Q: How does a binder grip a helical surface where a few nonpolar side chains lie among charged glutamates, lysines and arginines? That is the problem posed by this site on a transcriptional regulator from Actinomycetes, possibly one domain of the full protein.

The target sequence is: MDYGDKLFWLSVVIQRKYAEVCAEFDLTPAQATLLCAVRNEPRRMADLAASLGMTKNALSQLVDRTARRELVGRASSAQDRRVVMLSATPTGKVLGEAVYAEVAKRLPEIARNLDADDQRDFERVATAIVDTSDLSPPASNQRVTP

The starting design, a 66-residue minibinder, is: MSEQMRQFVELARLNFRVKYRRLRREHPGDSLGKTRREATEEVRSYFKKAGIPDAEVEEVLRLALG

Modelled complex:
Amino acid sequence: MDYGDKLFWLSVVIQRKYAEVCAEFDLTPAQATLLCAVRNEPRRMADLAASLGMTKNALSQLVDRTARRELVGRASSAQDRRVVMLSATPTGKVLGEAVYAEVAKRLPEIARNLDADDQRDFERVATAIVDTSDLSPPASNQRVTP
Amino acid sequence: MSEQMRQFVELARLNFRVKYRRLRREHPGDSLGKTRREATEEVRSYFKKAGIPDAEVEEVLRLALG
Repeated sequence: MDYGDKLFWLSVVIQRKYAEVCAEFDLTPAQATLLCAVRNEPRRMADLAASLGMTKNALSQLVDRTARRELVGRASSAQDRRVVMLSATPTGKVLGEAVYAEVAKRLPEIARNLDADDQRDFERVATAIVDTSDLSPPASNQRVTP
Repeated sequence: MSEQMRQFVELARLNFRVKYRRLRREHPGDSLGKTRREATEEVRSYFKKAGIPDAEVEEVLRLALG
């Protein structure tokens, strides 16, 4: 199995753990990611679509499902009524903080069998990859770990 | 009790259970009382981070956890 296959399989390992944690909060991964992205401040829908790697239609459908649970809400920008802003409701903010904190504690479990040096190397390399990507992680100035 | 308060109480209970279970796995030698206090502090923390006023957070915790 070549290195590229291992990278794909690593992504599956990460996603399975993420989904496991999200399910404890009765959230799909997509809903949890959306809540984390908007928990600190309102975001422009266009910016969210780009940063989450979603089409505009896919994001709109996700927002509709999440809004029906009263976790997020849409509003027009006061500066430009053509701009749609998305924000978390008070319930959505609390849930987003709770999920974010638990993910930060639980996602590192994928590496629990590595020794300490390998865990530090993994963190360093993963950070470098994320920082050089064309994706803009939500709240990019906050660490995934505590 | 308002609808918002009811939602917060249910959320605090859910989050307490999630945090408590993790802490029991990580620190099985801790007393049950210590684990309960630490889980409660984690729950309190994320309500505060979400901007919920301190008085309301304490009322939610009282109703949710006794």

A: In general, it has to cover nonpolar surface without stranding polar groups away from water or a partner. Each variant is compared with its parent, the best design up to that point. All the structures and binding effects here are computed predictions, not laboratory measurements.

Q: What does L14→I do in the binder's first helix?

A: L14 rests against target F25. The substitution gives a predicted loss, so the parent stays. Isoleucine leaves F25 and only grazes target E24, while binder I52 loses contact with target V94. Branching next to the backbone may make isoleucine a poorer fit in this helix.

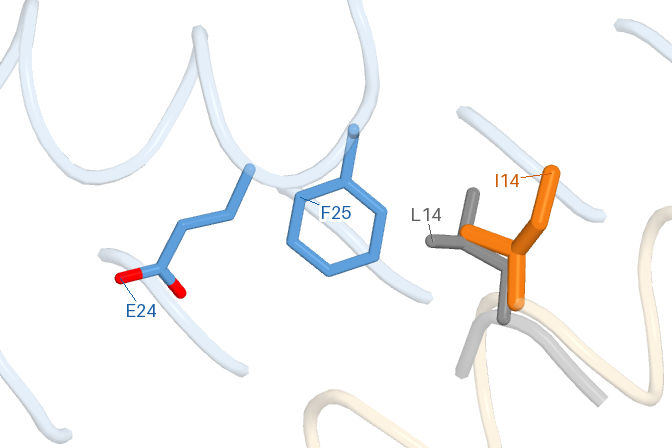
L14→I beside target E24 and F25, with the old side chain gray, the new one orange and target residues blue. Here and below, any dashes link polar atoms that lie close in one sampled model; the description keeps to bonds found in a majority of the models.

Q: What about N15→L, next door?

A: N15 only brushes target F25 and A98. Leucine brings a large predicted gain, and this variant becomes the parent. L15 packs against both residues, probably because a hydrocarbon side chain suits this nonpolar patch better than an amide, which is costly to remove from water.

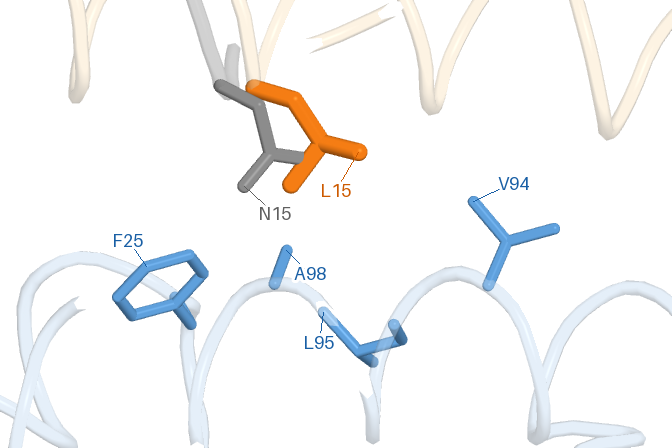
N15→L with target F25, V94, L95 and A98.

Q: And Q4→M together with A50→N?

A: Q4, in the first helix, hydrogen-bonds to target T91, while A50, in the second, lies against target K93 and V94. The pair produces a large predicted loss and is dropped. M4 trades the hydrogen bond for contact with target P90, and N50 keeps alanine's neighbours. Either the missing bond or a larger polar group beside V94 could be responsible.

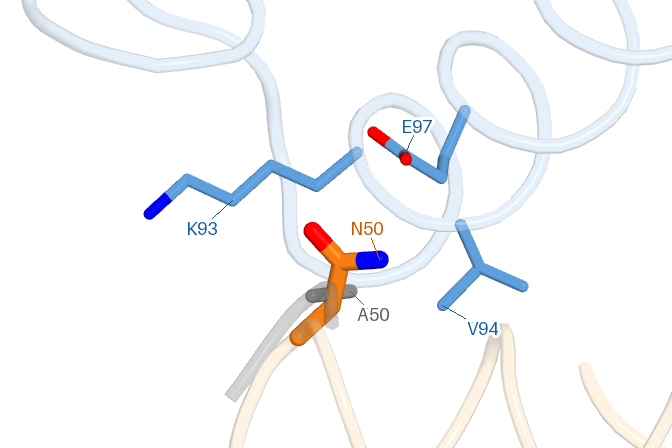
A50→N with target K93, V94 and E97.

Q: How does Q4→I fare on its own?

A: The parent's Q4 still bonds to target T91. Replacing it causes a large predicted loss, so glutamine stays. Isoleucine scarcely reaches target P90 and T91, and its side chain cannot hydrogen-bond to threonine. This suggests that the polar contact matters.

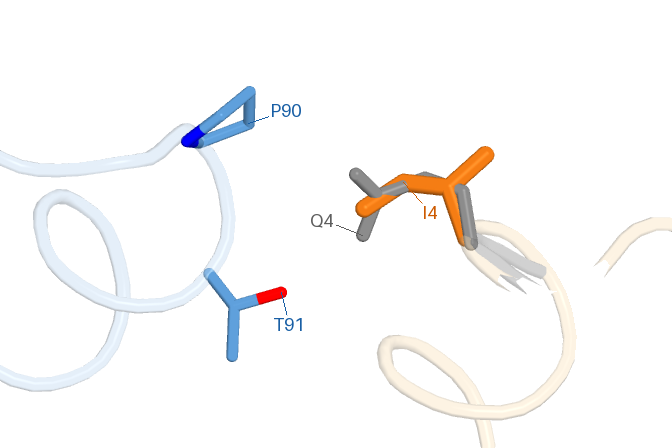
Q4→I with target P90 and T91.

Q: What happens with L11→V and L14→M?

A: In the first helix, L11 covers target V94 and L95, and L14 meets target F25. The result is a predicted loss, and neither substitution is kept. M14 retains F25, but V11 touches target T91 in place of leucine's partners. Binder K19 also loses its hydrogen bond to the backbone of target A98. Valine may be too short, though its effect cannot be separated from methionine's.

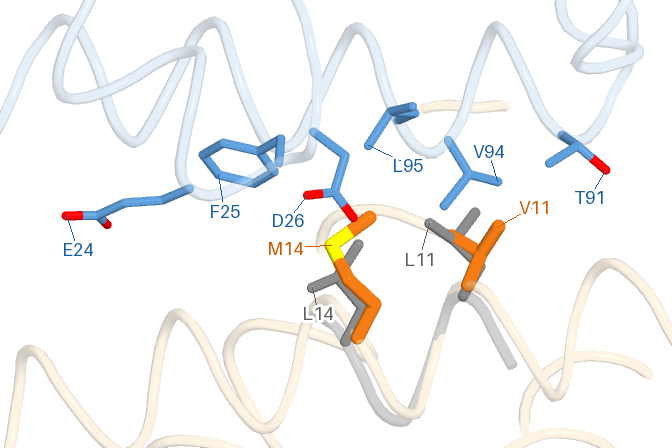
L11→V and L14→M with target E24, F25, D26, T91, V94 and L95.

Q: What about E3→K with F47→Y?

A: E3, in the first helix, sits near the like charge of target E70, and F47, in the second, leans on target V94. Together the substitutions yield a predicted gain, and both enter the parent. K3 forms a salt bridge with E70, while Y47 stays on V94. Turning repulsion into attraction is a plausible cause, but tyrosine may also contribute.

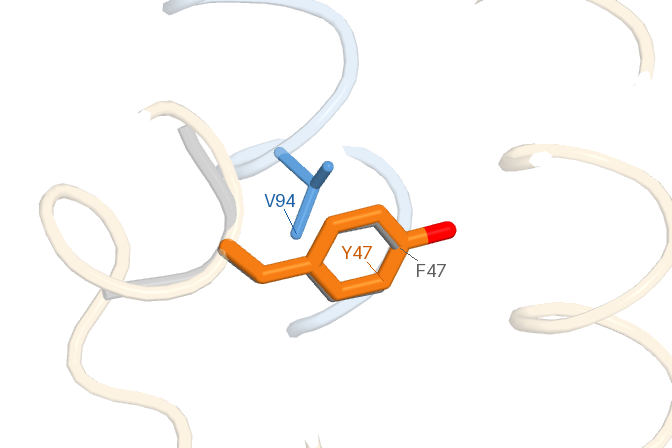
F47→Y with target V94.

Q: What follows from Y47→W?

A: Y47 lies against target V94. With tryptophan there is a predicted loss, so tyrosine remains. W47 still meets V94, but binder Q4 loses its hydrogen bond to target T91. The larger ring may shift how the binder sits.

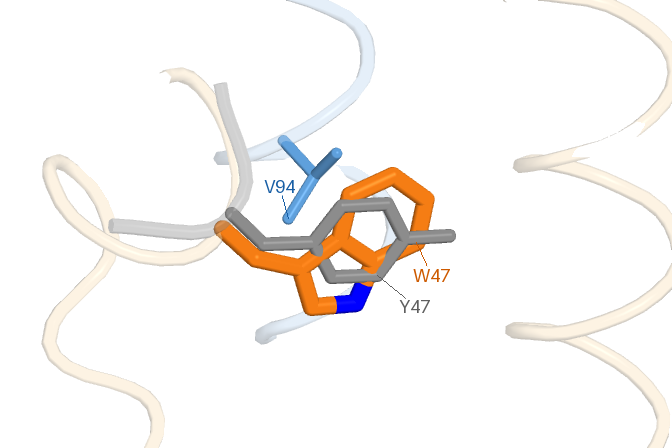
Y47→W with target V94.

Q: And Q4→L combined with Y47→N?

A: Q4 bonds to target T91, and Y47 contacts target V94. This variant shows a large predicted loss and is set aside. L4 hardly touches T91, and binder Q7 loses its own hydrogen bond to that threonine. N47 still reaches V94. The lost polar contacts fit the earlier Q4 results, although removing the aromatic ring may add to the cost.

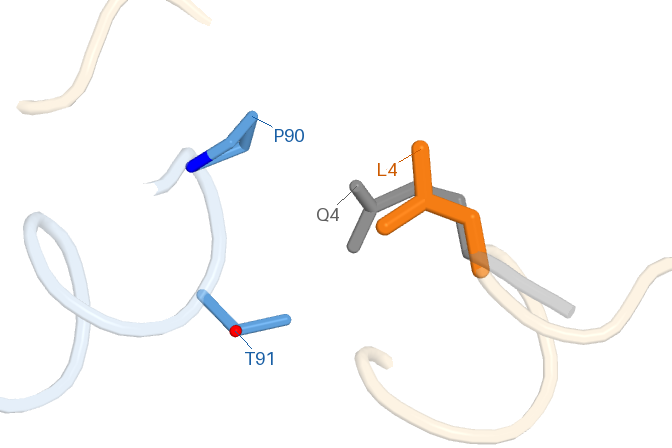
Q4→L with target P90 and T91.

Q: What does K49→I do in the second helix?

A: K49 packs against target E97. Predicted binding is essentially unchanged, and the parent is retained. Isoleucine touches the same glutamate, which suggests that this contact depends little on a positive charge.

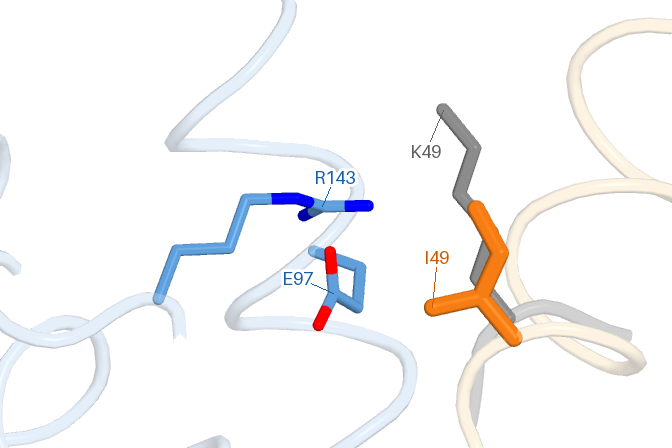
K49→I with target E97 and R143.

Q: What if E42→D accompanies K49→I?

A: E42, also in the second helix, lies close to the negative charge of target E102, while K49 touches target E97. The prediction stays about level, so neither is carried forward. I49 keeps the E97 contact, and the shorter D42 has no stable target partner. Binder K19 loses its bond to the backbone of target A98. Any relief from repulsion may be small or offset.

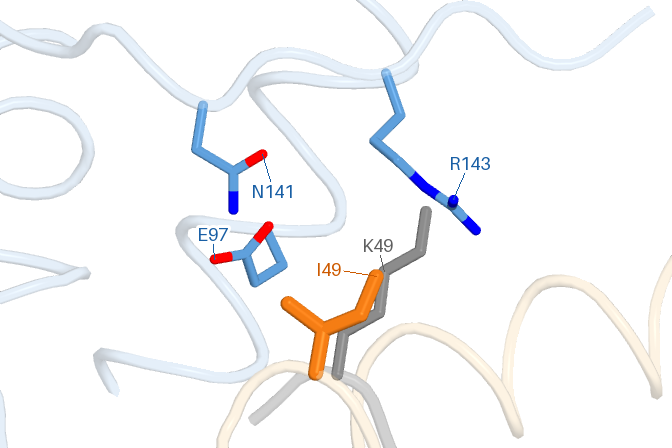
K49→I with target E97, N141 and R143.

Q: How does L15→F turn out?

A: L15 sits on target F25 and A98. Phenylalanine leads to a predicted loss, leaving leucine in place. The ring keeps both partners and also reaches target V94 and L95. However, binder L11 comes off V94, and binder Q4 loses its bond to target T91. The extra bulk seems to win local contact at the expense of the surrounding fit.

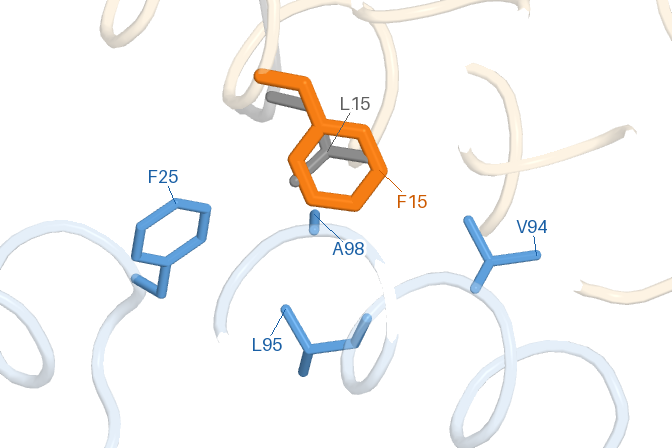
L15→F with target F25, V94, L95 and A98.

Q: What about Y46→H in the second helix?

A: Y46 spans target E97, A98 and A101. A predicted gain follows, and histidine joins the parent. H46 keeps E97 and A98 but releases A101, while binder R22 gains packing against target E102. The smaller ring may let the helices settle more comfortably, though the contacts give no clear explanation.

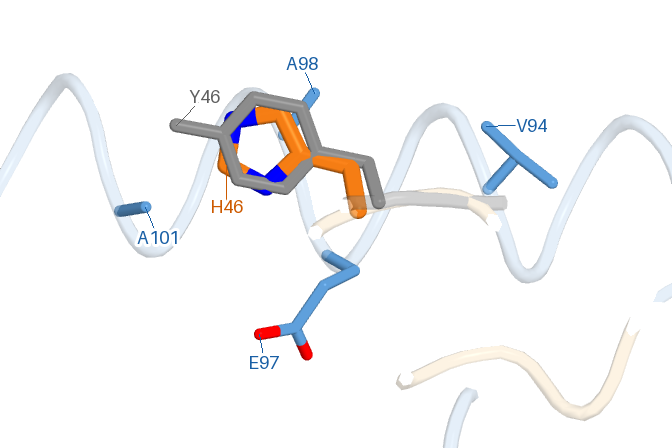
Y46→H with target V94, E97, A98 and A101.

Q: And L14→K?

A: L14 still contacts target F25. There is no clear predicted gain or loss, so leucine stays. Lysine leaves F25 and just brushes target D26, while binder R25 gains a salt bridge with target E109. Either this position's contact with F25 is dispensable, or the new bridge compensates.

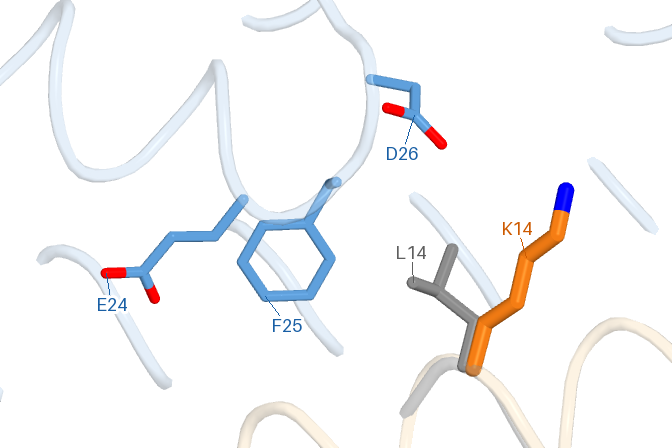
L14→K with target E24, F25 and D26.

Q: What does R25→Q do, farther along the first helix?

A: In the parent, R25 lies near another positive charge, target R106. The predicted effect is neutral, and the substitution is not adopted. Q25 makes no lasting target contact, and binder E26 is no longer close to target E109. These like-charge pairings apparently cost little, perhaps because water screens them.

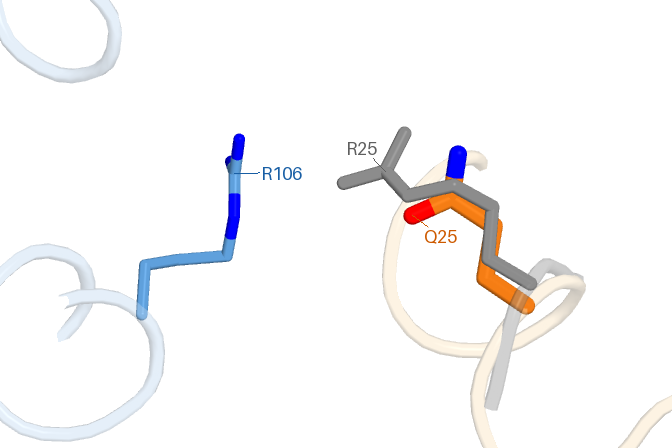
R25→Q with target R106.

Q: How does L11→F fare?

A: L11 nestles against target V94 and L95. The predicted loss is large, and the parent stands. Phenylalanine leaves both for target L71 and T91, and binder Q4 loses its hydrogen bond to T91. Valine also abandons V94 and L95, so leucine's shape probably matters here as well as its nonpolar character.

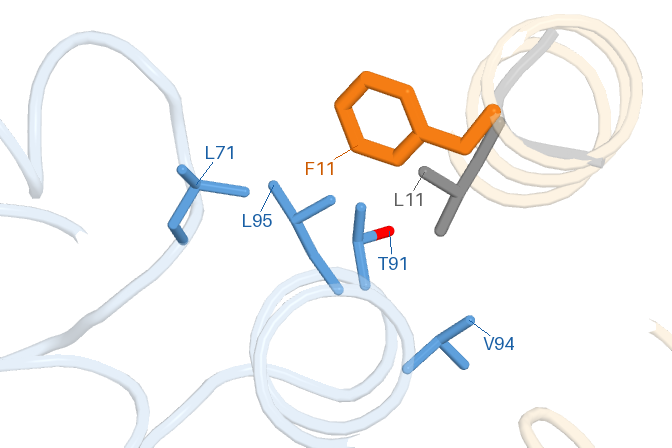
L11→F with target L71, T91, V94 and L95.

Q: What about R22→Q in the same helix?

A: R22 packs along target E102, K105 and R106, forming a salt bridge with E102 despite the nearby positive charge of K105. Glutamine gives a predicted loss, so arginine is kept. Q22 touches only K105, and binder K19 loses its bond to the backbone of target A98. A new salt bridge from binder E26 to K105 appears insufficient to replace arginine's reach and charge.

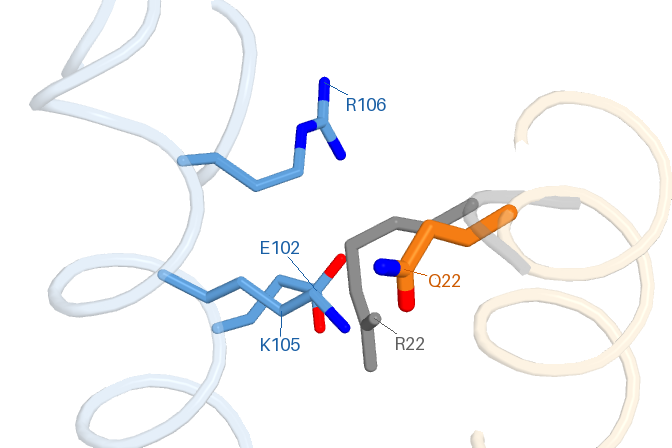
R22→Q with target E102, K105 and R106.

Q: Which design comes out best overall?

A: The one carrying E3→K, N15→L, Y46→H and F47→Y. It shows a large predicted gain over the start, and its interface is modelled with confidence.

Its sequence is: MSKQMRQFVELARLLFRVKYRRLRREHPGDSLGKTRREATEEVRSHYKKAGIPDAEVEEVLRLALG

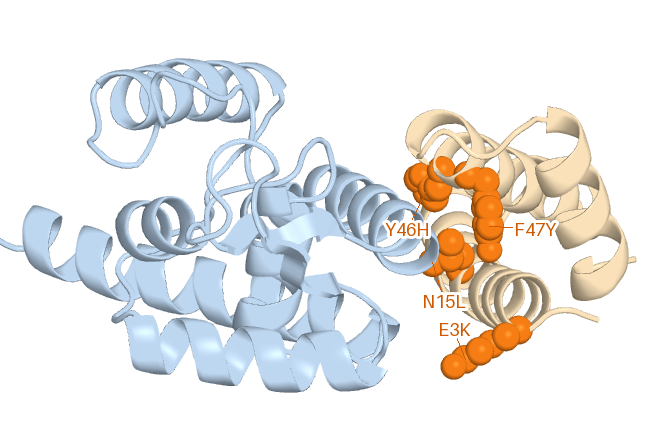
The whole final complex, with the target pale blue, the binder pale orange and side chains that differ from the start as orange spheres.

Q: What does this target want from a binder?

A: The predictions favor a nonpolar centre of moderate size, with binder L11 on target V94 and L95 and binder L15 on target F25 and A98. Polar contacts flank it. At one end, binder Q4 and Q7 hydrogen-bond to target T91, and binder K3 pairs with target E70. At the other, binder K19 and R22 form salt bridges with target E102.

On the second helix, they favor H46 against target E97 and A98, and Y47 against target V94, although the benefits of Y47 and K3 are seen only together. Binder positions 25, 42 and 49 tolerate the substitutions tried, and position 14 accepts lysine better than isoleucine.

The predictions argue against nonpolar replacements for binder Q4, glutamine in place of R22, phenylalanine at 11 or 15, and tryptophan at 47. In the models, each of those bulkier rings costs the hydrogen bond from binder Q4 to target T91, so the favored side chains are those that cover the nonpolar patch while leaving its polar edges paired.